# Minibinder design against a Streptomyces STAS domain

The target was a STAS domain-containing protein from Streptomyces; the sequence used may represent just one domain of it.

Target: MGSDLNGGETMRPTFDVDVTVDPGRTVVCVTGDLDMDTCPHLAEALEALTLPGRILALDLSAVTFMDSSALNLLLAVRARAHTEDAVLELYEVPEQGLRLLDLTGARNLFALRHLPHPTDSPLSPQVSRLPPQAPARTPEHQPGSRRRAGA

Starting minibinder, 91 residues: SKNKERYKELMKLLDESKEKFDKLMEKYGIDPNYKLAKTMDYIFKMQKKTIKQLFESNEEIEDEEYEVFKEFIILFLKFALEELDKEIKNQ

Folding the sequences together gives this model.
Amino acid sequence: MGSDLNGGETMRPTFDVDVTVDPGRTVVCVTGDLDMDTCPHLAEALEALTLPGRILALDLSAVTFMDSSALNLLLAVRARAHTEDAVLELYEVPEQGLRLLDLTGARNLFALRHLPHPTDSPLSPQVSRLPPQAPARTPEHQPGSRRRAGA
Amino acid sequence: SKNKERYKELMKLLDESKEKFDKLMEKYGIDPNYKLAKTMDYIFKMQKKTIKQLFESNEEIEDEEYEVFKEFIILFLKFALEELDKEIKNQ
Repeated sequence: MGSDLNGGETMRPTFDVDVTVDPGRTVVCVTGDLDMDTCPHLAEALEALTLPGRILALDLSAVTFMDSSALNLLLAVRARAHTEDAVLELYEVPEQGLRLLDLTGARNLFALRHLPHPTDSPLSPQVSRLPPQAPARTPEHQPGSRRRAGA
Repeated sequence: SKNKERYKELMKLLDESKEKFDKLMEKYGIDPNYKLAKTMDYIFKMQKKTIKQLFESNEEIEDEEYEVFKEFIILFLKFALEELDKEIKNQ
């Protein structure tokens, strides 16, 4: 409720861009829909970044929807990163985003990752990033860490 | 010169796509200051900048990469026309 001065007025959609600058790595977390209305806002945030010599990590794990304008932006960021000698990594691209990449054959143009950036672990309670040296709670189903052996 | 031909082909495809979109907006009286028109103009300009950056390197682009950009220009025009159709129907 806080600063909602209009009462019955709907809040803006929960689109957000959060930038964290770490040594050698810039993490951009995107929340909400990436579509023609929101992509310009992400584009502006990215334009302000210094890329040379850095990894640009786009964390899309909180993205709820992507359309063709989002793909357009991703291709633009990739082209810029290439020109500026930076590395672009895409984290947690949603399934319909992957489908858009597949439609154009673009999936192989990106470094696609399935984990949050290194400072966040999906299942680790560690804030200090201690190694997961706990006694094994091995996943039993598939040939675990030897998945390629089943091929 | 292979890069030059590909650049010209992608830029021609993009220009034709924008022209088609603009003509349909004009035909159906869509206000150029409306959010849809401004947003699409921004995205077409972003596509043009992206293609220029793709070809600024002295490296030949890969065949796969060239085809991706061709397919993307086509895909985006289809998307833009669908959004325009929605706008026309909501008038």

The site was largely helical, taking in the target's Pro40, the stretch from Ser68 to Thr83, and Thr104 to Leu109, with Met36, Asp37 and Asp67 in neighboring loops. The binder faced it with helices 2 and 3. All structures and outcomes here were computed by a predictive model, and none was measured experimentally.

## 1. Q53H and L75N

In the starting design, the first incumbent, binder Gln53 on helix 2 grazed target Ala76, Ala79, Arg80 and Thr83, while binder Leu75 on helix 3 packed against target Thr104. Predicted binding was sharply reduced, and the model could not place the mutant reliably. A short, polar asparagine may be a poor substitute for leucine's packing surface, though the histidine could also have contributed.

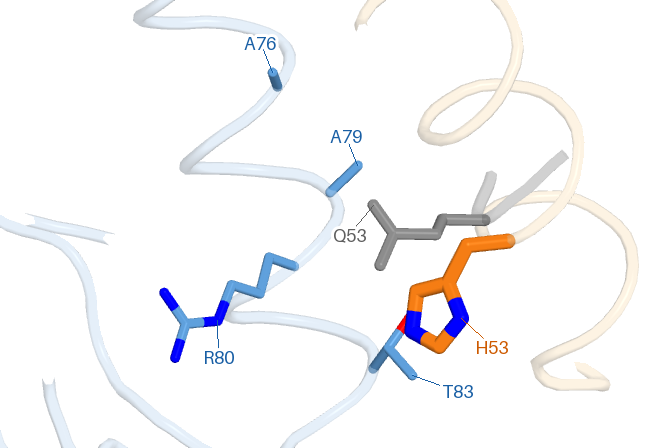
Q53H, overlaid on the incumbent's pose, near target Ala76, Ala79, Arg80 and Thr83, with the old side chain gray, the new one orange and target residues blue. Throughout, dashed lines are the polar contacts of just the one model drawn; a bond that most other predictions lack is treated as absent in the text.

## 2. E59N and L75S

Binder Glu59, in the loop between the interface helices, had no lasting target contact; Leu75 lay against target Thr104. This mutant was far less likely to bind, by the model, and had no dependable pose. Serine was the more plausible cause, since it removed most of a contacting hydrophobic side chain.

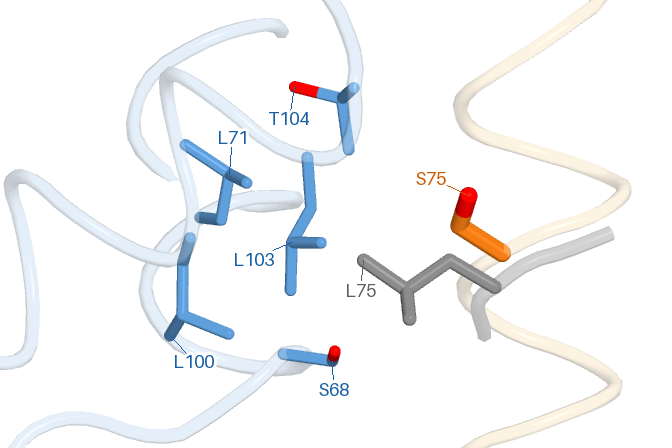
L75S with target Ser68, Leu71, Leu100, Leu103 and Thr104.

## 3. L75E and E83I

Both changes fell on helix 3, where Leu75 met target Thr104 and Glu83 rested on target Met36. The pair was computed to be strongly unfavorable, leaving the binder's position uncertain. Isoleucine should be chemically compatible with methionine, so suspicion fell mainly on the charge introduced near the target's leucines.

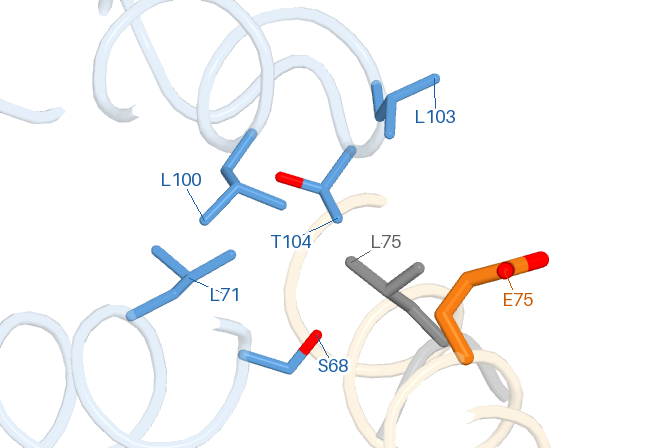
L75E, overlaid on the incumbent's pose, near target Leu71, Leu100, Leu103 and Thr104.

## 4. E59F and E65D

Binder Glu59 made no consistent contact, whereas Glu65 on helix 3 formed a salt bridge with target Arg78 and packed against Leu109. The mutant was a much poorer predicted binder, with no trustworthy pose. Aspartate keeps the charge but is one methylene shorter, so it may have lacked the reach. The loop phenylalanine's effect could not be separated.

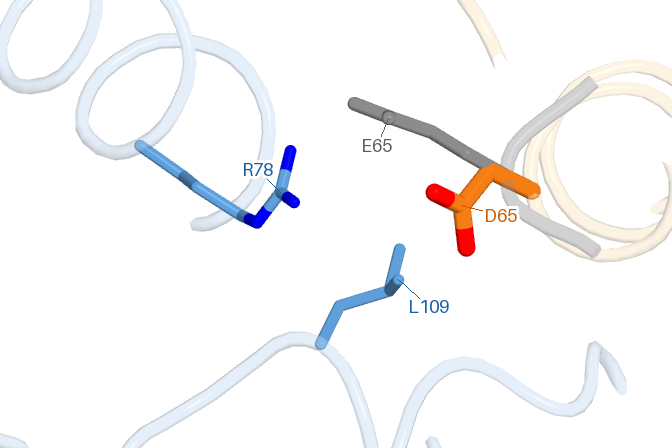
E65D, overlaid on the incumbent's pose, beside target Arg78 and Leu109.

## 5. E56L and L75A

Binder Glu56, at the end of helix 2, only brushed target Thr83; Leu75 contacted target Thr104. Predicted binding fell steeply, and no convincing complex emerged. Alanine is nonpolar and favors helices, so if it was responsible, position 75 needed bulk as well as hydrophobicity.

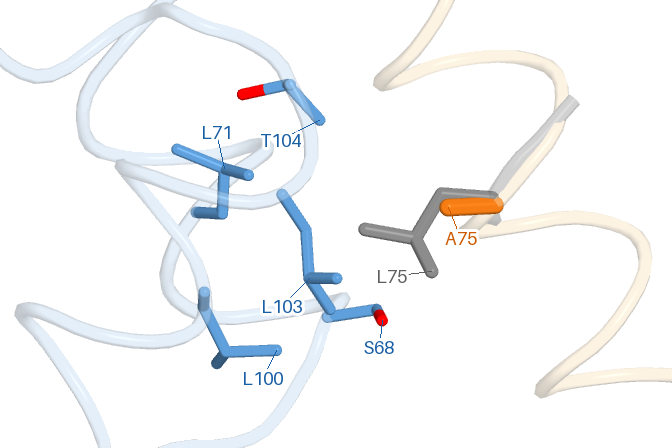
L75A, overlaid on the incumbent's pose, near target Leu71, Leu100, Leu103 and Thr104.

## 6. Y42W and E71N

Binder Tyr42 on helix 2 sat against target Pro40, and Glu71 on helix 3 against target Thr104. Predicted binding improved, and the mutant became the incumbent. Trp42 covered target Cys39 and Ala43 as well as Pro40, Asn71 kept the Thr104 contact, and binder Ile43 picked up target Ser69. The broader indole ring plausibly suited this nonpolar patch, although neither change was tested alone.

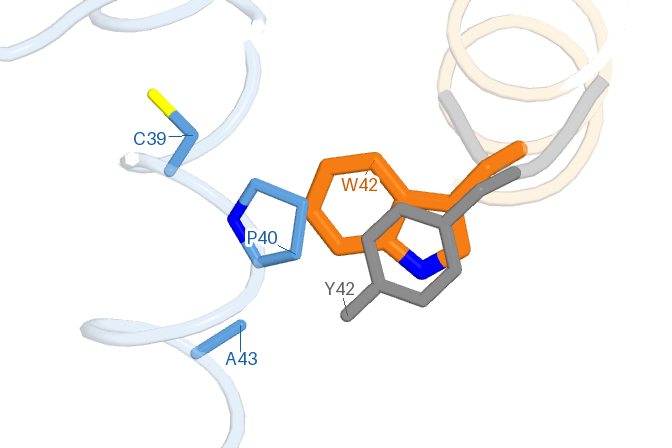
Y42W with target Cys39, Pro40 and Ala43.

## 7. E65K and V68R

Binder Glu65 paired with target Arg78 and touched Leu109; Val68, a helical turn away, nestled against target Gly105, Ala106 and Leu109. The model rated the mutant much less likely to bind and found no reliable placement. Lysine would replace attraction to Arg78 with repulsion, while arginine would bring bulk and charge into a close nonpolar contact. Either might have sufficed.

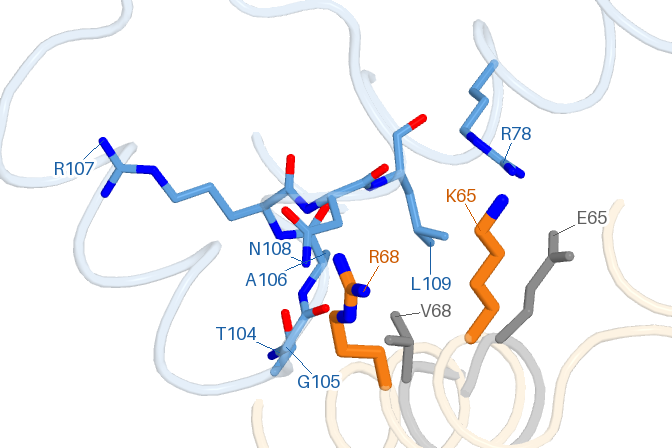
V68R and E65K, overlaid on the incumbent's pose, near target Arg78, Gly105, Ala106 and Leu109.

## 8. N58Y and V68Q

Binder Asn58, in the loop, hydrogen-bonded to target His82, and Val68 packed on target Gly105, Ala106 and Leu109. The changes were computed to be highly unfavorable, and the pose was unresolved. Like arginine, glutamine may have been too long and polar for valine's place, though losing the loop hydrogen bond could also have mattered.

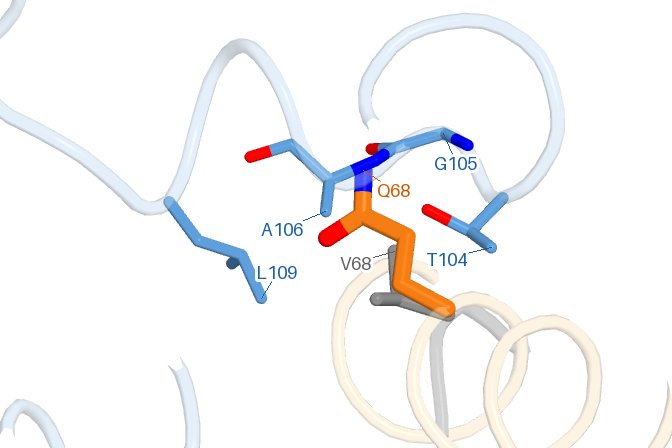
V68Q, overlaid on the incumbent's pose, near target Thr104, Gly105, Ala106 and Leu109.

## 9. S57A and F69Y

Binder Ser57, in the loop, skimmed target His82 and Thr83, while Phe69 on helix 3 packed against target Leu75. The mutant was a better predicted binder and took over as incumbent. Tyr69 retained that packing and added a hydrogen bond to target Arg78; Ala57 had no persistent contact. Elsewhere, binder Phe72 gained target Thr104 and Ile43 lost target Ser69. The added hydroxyl was the likelier source of the gain, supplying a polar partner without sacrificing the ring.

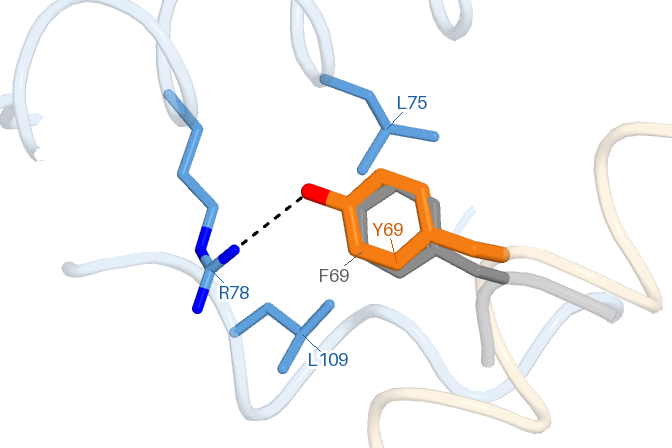
F69Y with target Leu75, Arg78 and Leu109.

## 10. Q53L and E83Q

Binder Gln53 lightly touched target Ala76, Ala79, Arg80 and Thr83, and Glu83 lay on target Met36. Predicted binding was essentially unchanged, so the incumbent stayed. Leu53 packed against Arg80, and Gln83 kept the Met36 contact. The new packing brought no evident net benefit, and the charge at 83 appeared dispensable, as expected beside an uncharged methionine.

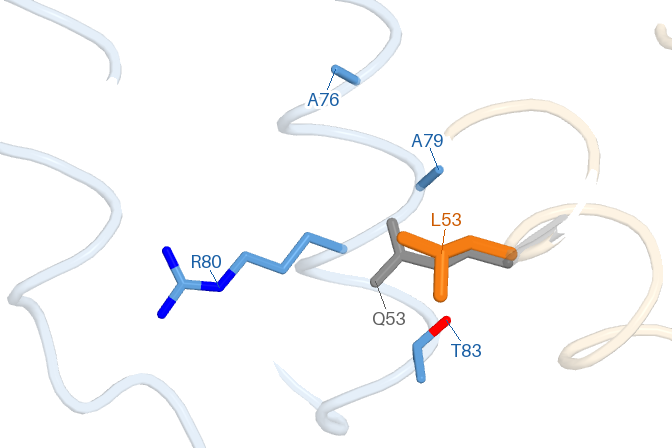
Q53L with target Ala76, Ala79, Arg80 and Thr83.

## 11. V68I and F72P

Binder Val68 met target Gly105, Ala106 and Leu109, while Phe72, midway along helix 3, spanned target Leu71, Asn72, Leu75 and Thr104. The mutant was far less likely to bind, by the model. Ile68 preserved valine's contacts, but Pro72 lost Leu71 and Asn72. Binder Glu65 also slipped off target Leu109 and Glu83 off Met36, although Ile43 regained Ser69. Proline probably did the damage, both removing a central ring and disturbing the helix.

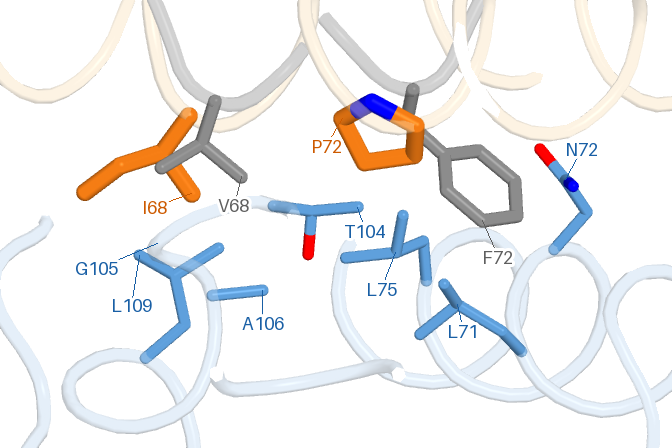
F72P and V68I with target Leu71, Asn72, Leu75, Thr104, Gly105, Ala106 and Leu109.

## 12. L54W and F79N

Binder Leu54 on helix 2 grazed target Arg78; Phe79 on helix 3 packed against target Met36, Asp67 and Ser68. Predicted binding was greatly reduced. Trp54 reached target Arg78, Ala79 and His82, and Ile43 touched Ser69, but Asn79 held no stable contact. Binder Leu36 lost target Met36, and Tyr69 lost its hydrogen bond to Arg78. Removing the phenyl ring may have loosened the cluster around Met36, while tryptophan may have crowded Arg78.

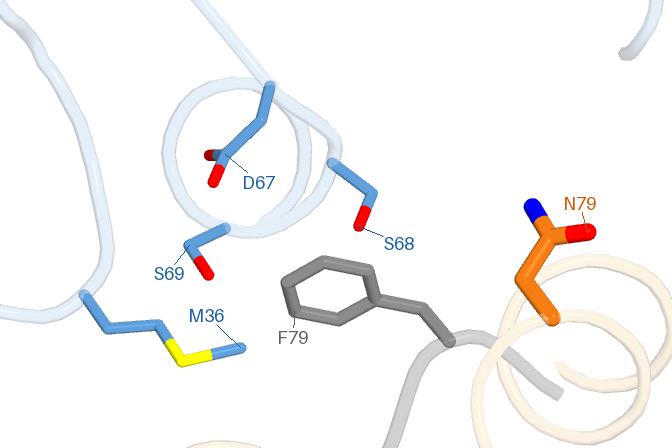
F79N with target Met36, Asp67, Ser68 and Ser69.

## 13. N58L and L75Y

In this incumbent, binder Asn58 only brushed target His82, and Leu75 made glancing contact with target Ser68, Leu103 and Thr104. The pair was computed to be roughly neutral and was not kept. Leu58 remained marginal, while Tyr75 packed against Leu103 and Thr104. Given the asparagine, serine, glutamate and alanine mutants, position 75 seemed to need a large, mostly hydrophobic side chain, perhaps partly to support the binder's own fold.

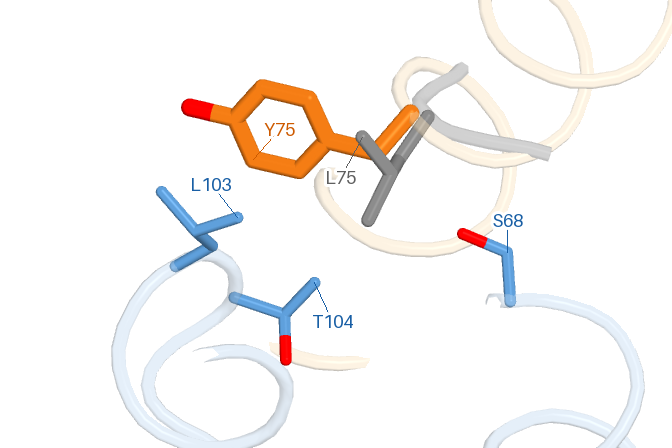
L75Y with target Ser68, Leu103 and Thr104.

## 14. T50V and E65D

Binder Thr50 on helix 2 rested on target Ala76, and Glu65 engaged target Arg78 and Leu109. The result was a far poorer predicted binder. Val50 still packed on Ala76, but Asp65 scarcely reached either partner, the salt bridge was gone, and binder Val68 lost target Gly105. Together with the earlier E65D mutant, this suggested that glutamate's length mattered along with its charge.

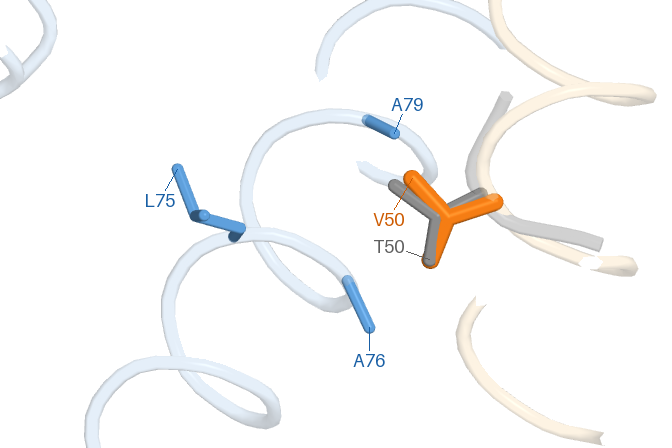
T50V with target Leu75, Ala76 and Ala79.

## 15. M40K and F76Y

Binder Met40 on helix 2 packed against target Met36, and Phe76 on helix 3 against target Ser68, Ser69 and Asn72. Predicted binding was reduced. Lys40 merely grazed Met36 and Ser69, Tyr76 kept only Ser68, and binder Phe79 lost Met36 and Asp67. New hydrogen bonds involving backbone atoms (binder Gln53 with target Thr83, Tyr69 with target Leu75) and an Ile43 contact with Ser69 did not compensate. Added polarity probably disrupted the packing near Met36, through either change or both.

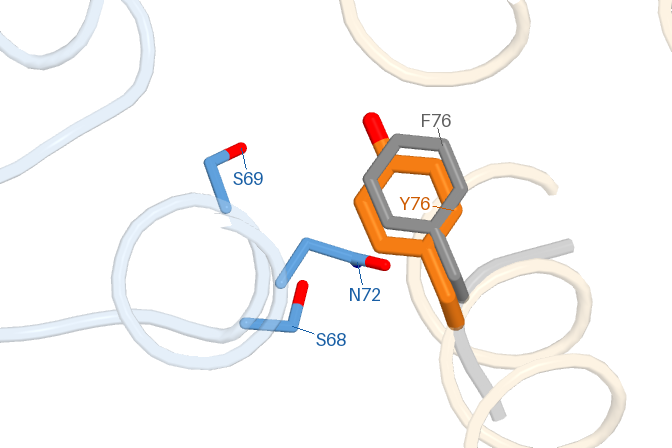
F76Y with target Ser68, Ser69 and Asn72.

## 16. M46F and F76L

Binder Met46 on helix 2 lay across target Asn72, Leu73 and Ala76; Phe76 covered target Ser68, Ser69 and Asn72. The combination was computed to be strongly unfavorable. Phe46 traded Asn72 for target Ala43, and Leu76 lost steady contact. Binder Phe72 gained target Ser68, but Met40 lost Met36 and the Tyr69 hydrogen bond to Arg78 disappeared. Leucine may have been too small at 76, and a rigid ring at 46 may have shifted the helices.

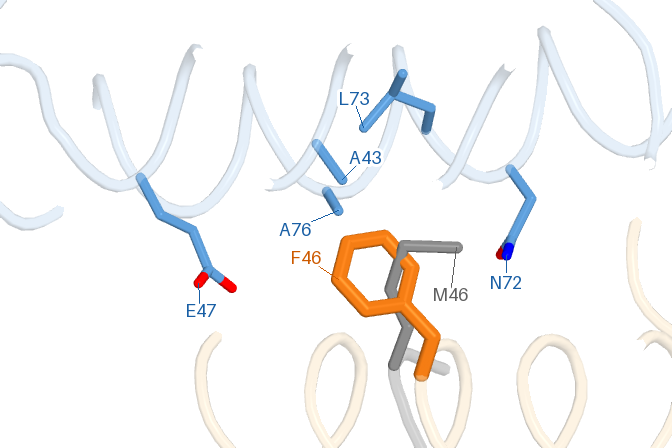
M46F with target Ala43, Glu47, Asn72, Leu73 and Ala76.

## 17. I43Q and Q53L

On helix 2, binder Ile43 packed against target Asn72, and Gln53 skimmed target Ala76, Ala79, Arg80 and Thr83. The mutant was more likely to bind, by the model, and replaced the incumbent. Gln43 packed on target Ser69 and hydrogen-bonded to Asn72 through both side-chain and backbone interactions, while Leu53 packed on Ala79 and Arg80. Because Q53L had brought no gain alongside E83Q, matching an amide to Asn72 was the likelier explanation, though the changes may have cooperated.

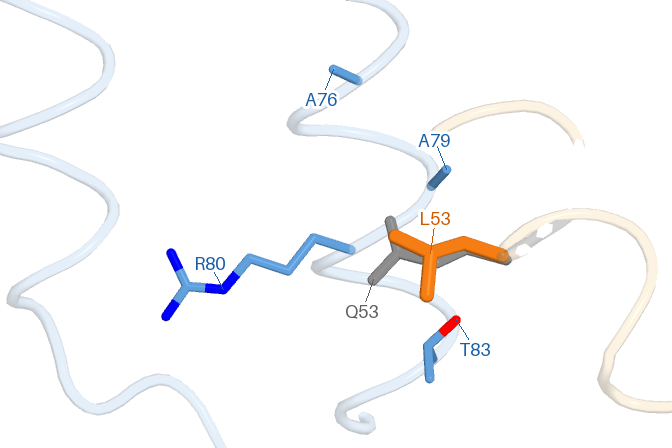
Q53L with target Ala76, Ala79, Arg80 and Thr83.

## 18. E59V and E83Q

Binder Glu59 had no regular target partner, and Glu83 leaned on target Met36. Predicted binding stayed about level, and the incumbent was retained. Val59 likewise made no lasting contact, and Gln83 preserved the Met36 packing, again suggesting that this contact did not depend on charge.

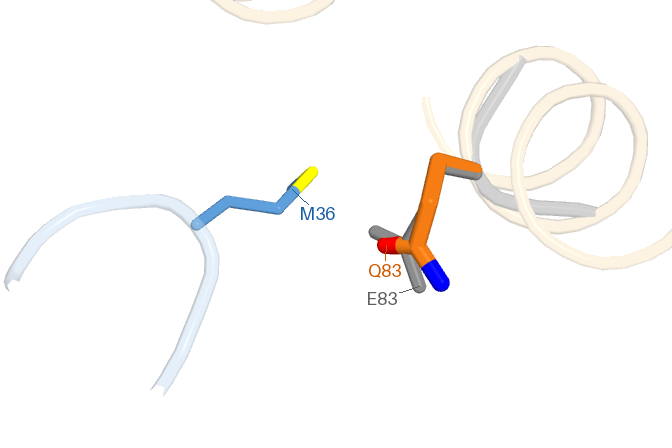
E83Q beside target Met36, with the old binder overlaid on the new pose.

## The final design and the target's preferences

The best design was mutant 17, carrying Y42W, I43Q, Q53L, S57A, F69Y and E71N. It was a far better predicted binder than the start, with a confidently modelled interface.

Final sequence: SKNKERYKELMKLLDESKEKFDKLMEKYGIDPNYKLAKTMDWQFKMQKKTIKLLFEANEEIEDEEYEVYKNFIILFLKFALEELDKEIKNQ

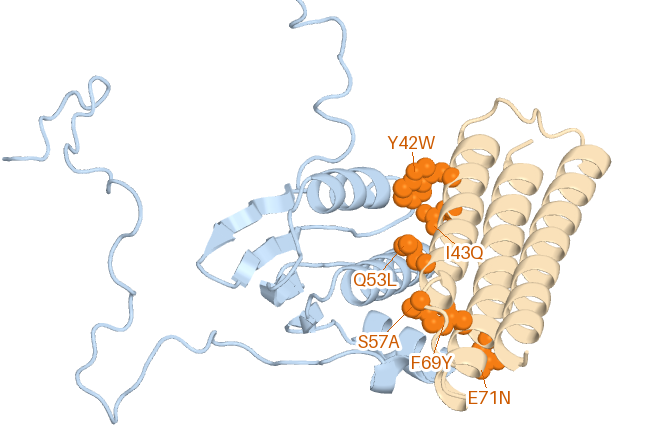
The final complex, with the target pale blue, the binder pale orange and side chains that differ from the start as orange spheres.

Since changes came in pairs, the preferences at single positions remained inferences. On helix 3, the predictions favored a compact hydrophobic residue at 68 against target Gly105, Ala106 and Leu109, and phenylalanines at 72, 76 and 79, running from target Leu75 past Ser68 to Met36. Position 75 accepted leucine or tyrosine. Target Arg78 was best served by a full-length glutamate at 65 and a tyrosine at 69.

On helix 2, they favored tryptophan at 42 over target Cys39, Pro40 and Ala43, glutamine at 43 facing Asn72, and the original methionines at 40 and 46. Binder Lys35 kept its salt bridge to target Asp37, and Leu36 and Thr39 packed on Met36, but none of these was varied. Binder positions 53, 59 and 83 appeared more permissive.

The predictions argued against small or charged residues at 75, long polar ones at 68, a shorter or positive side chain at 65, proline within helix 3, and replacing the phenylalanines. New contacts at the rim did not make up for losing that central packing.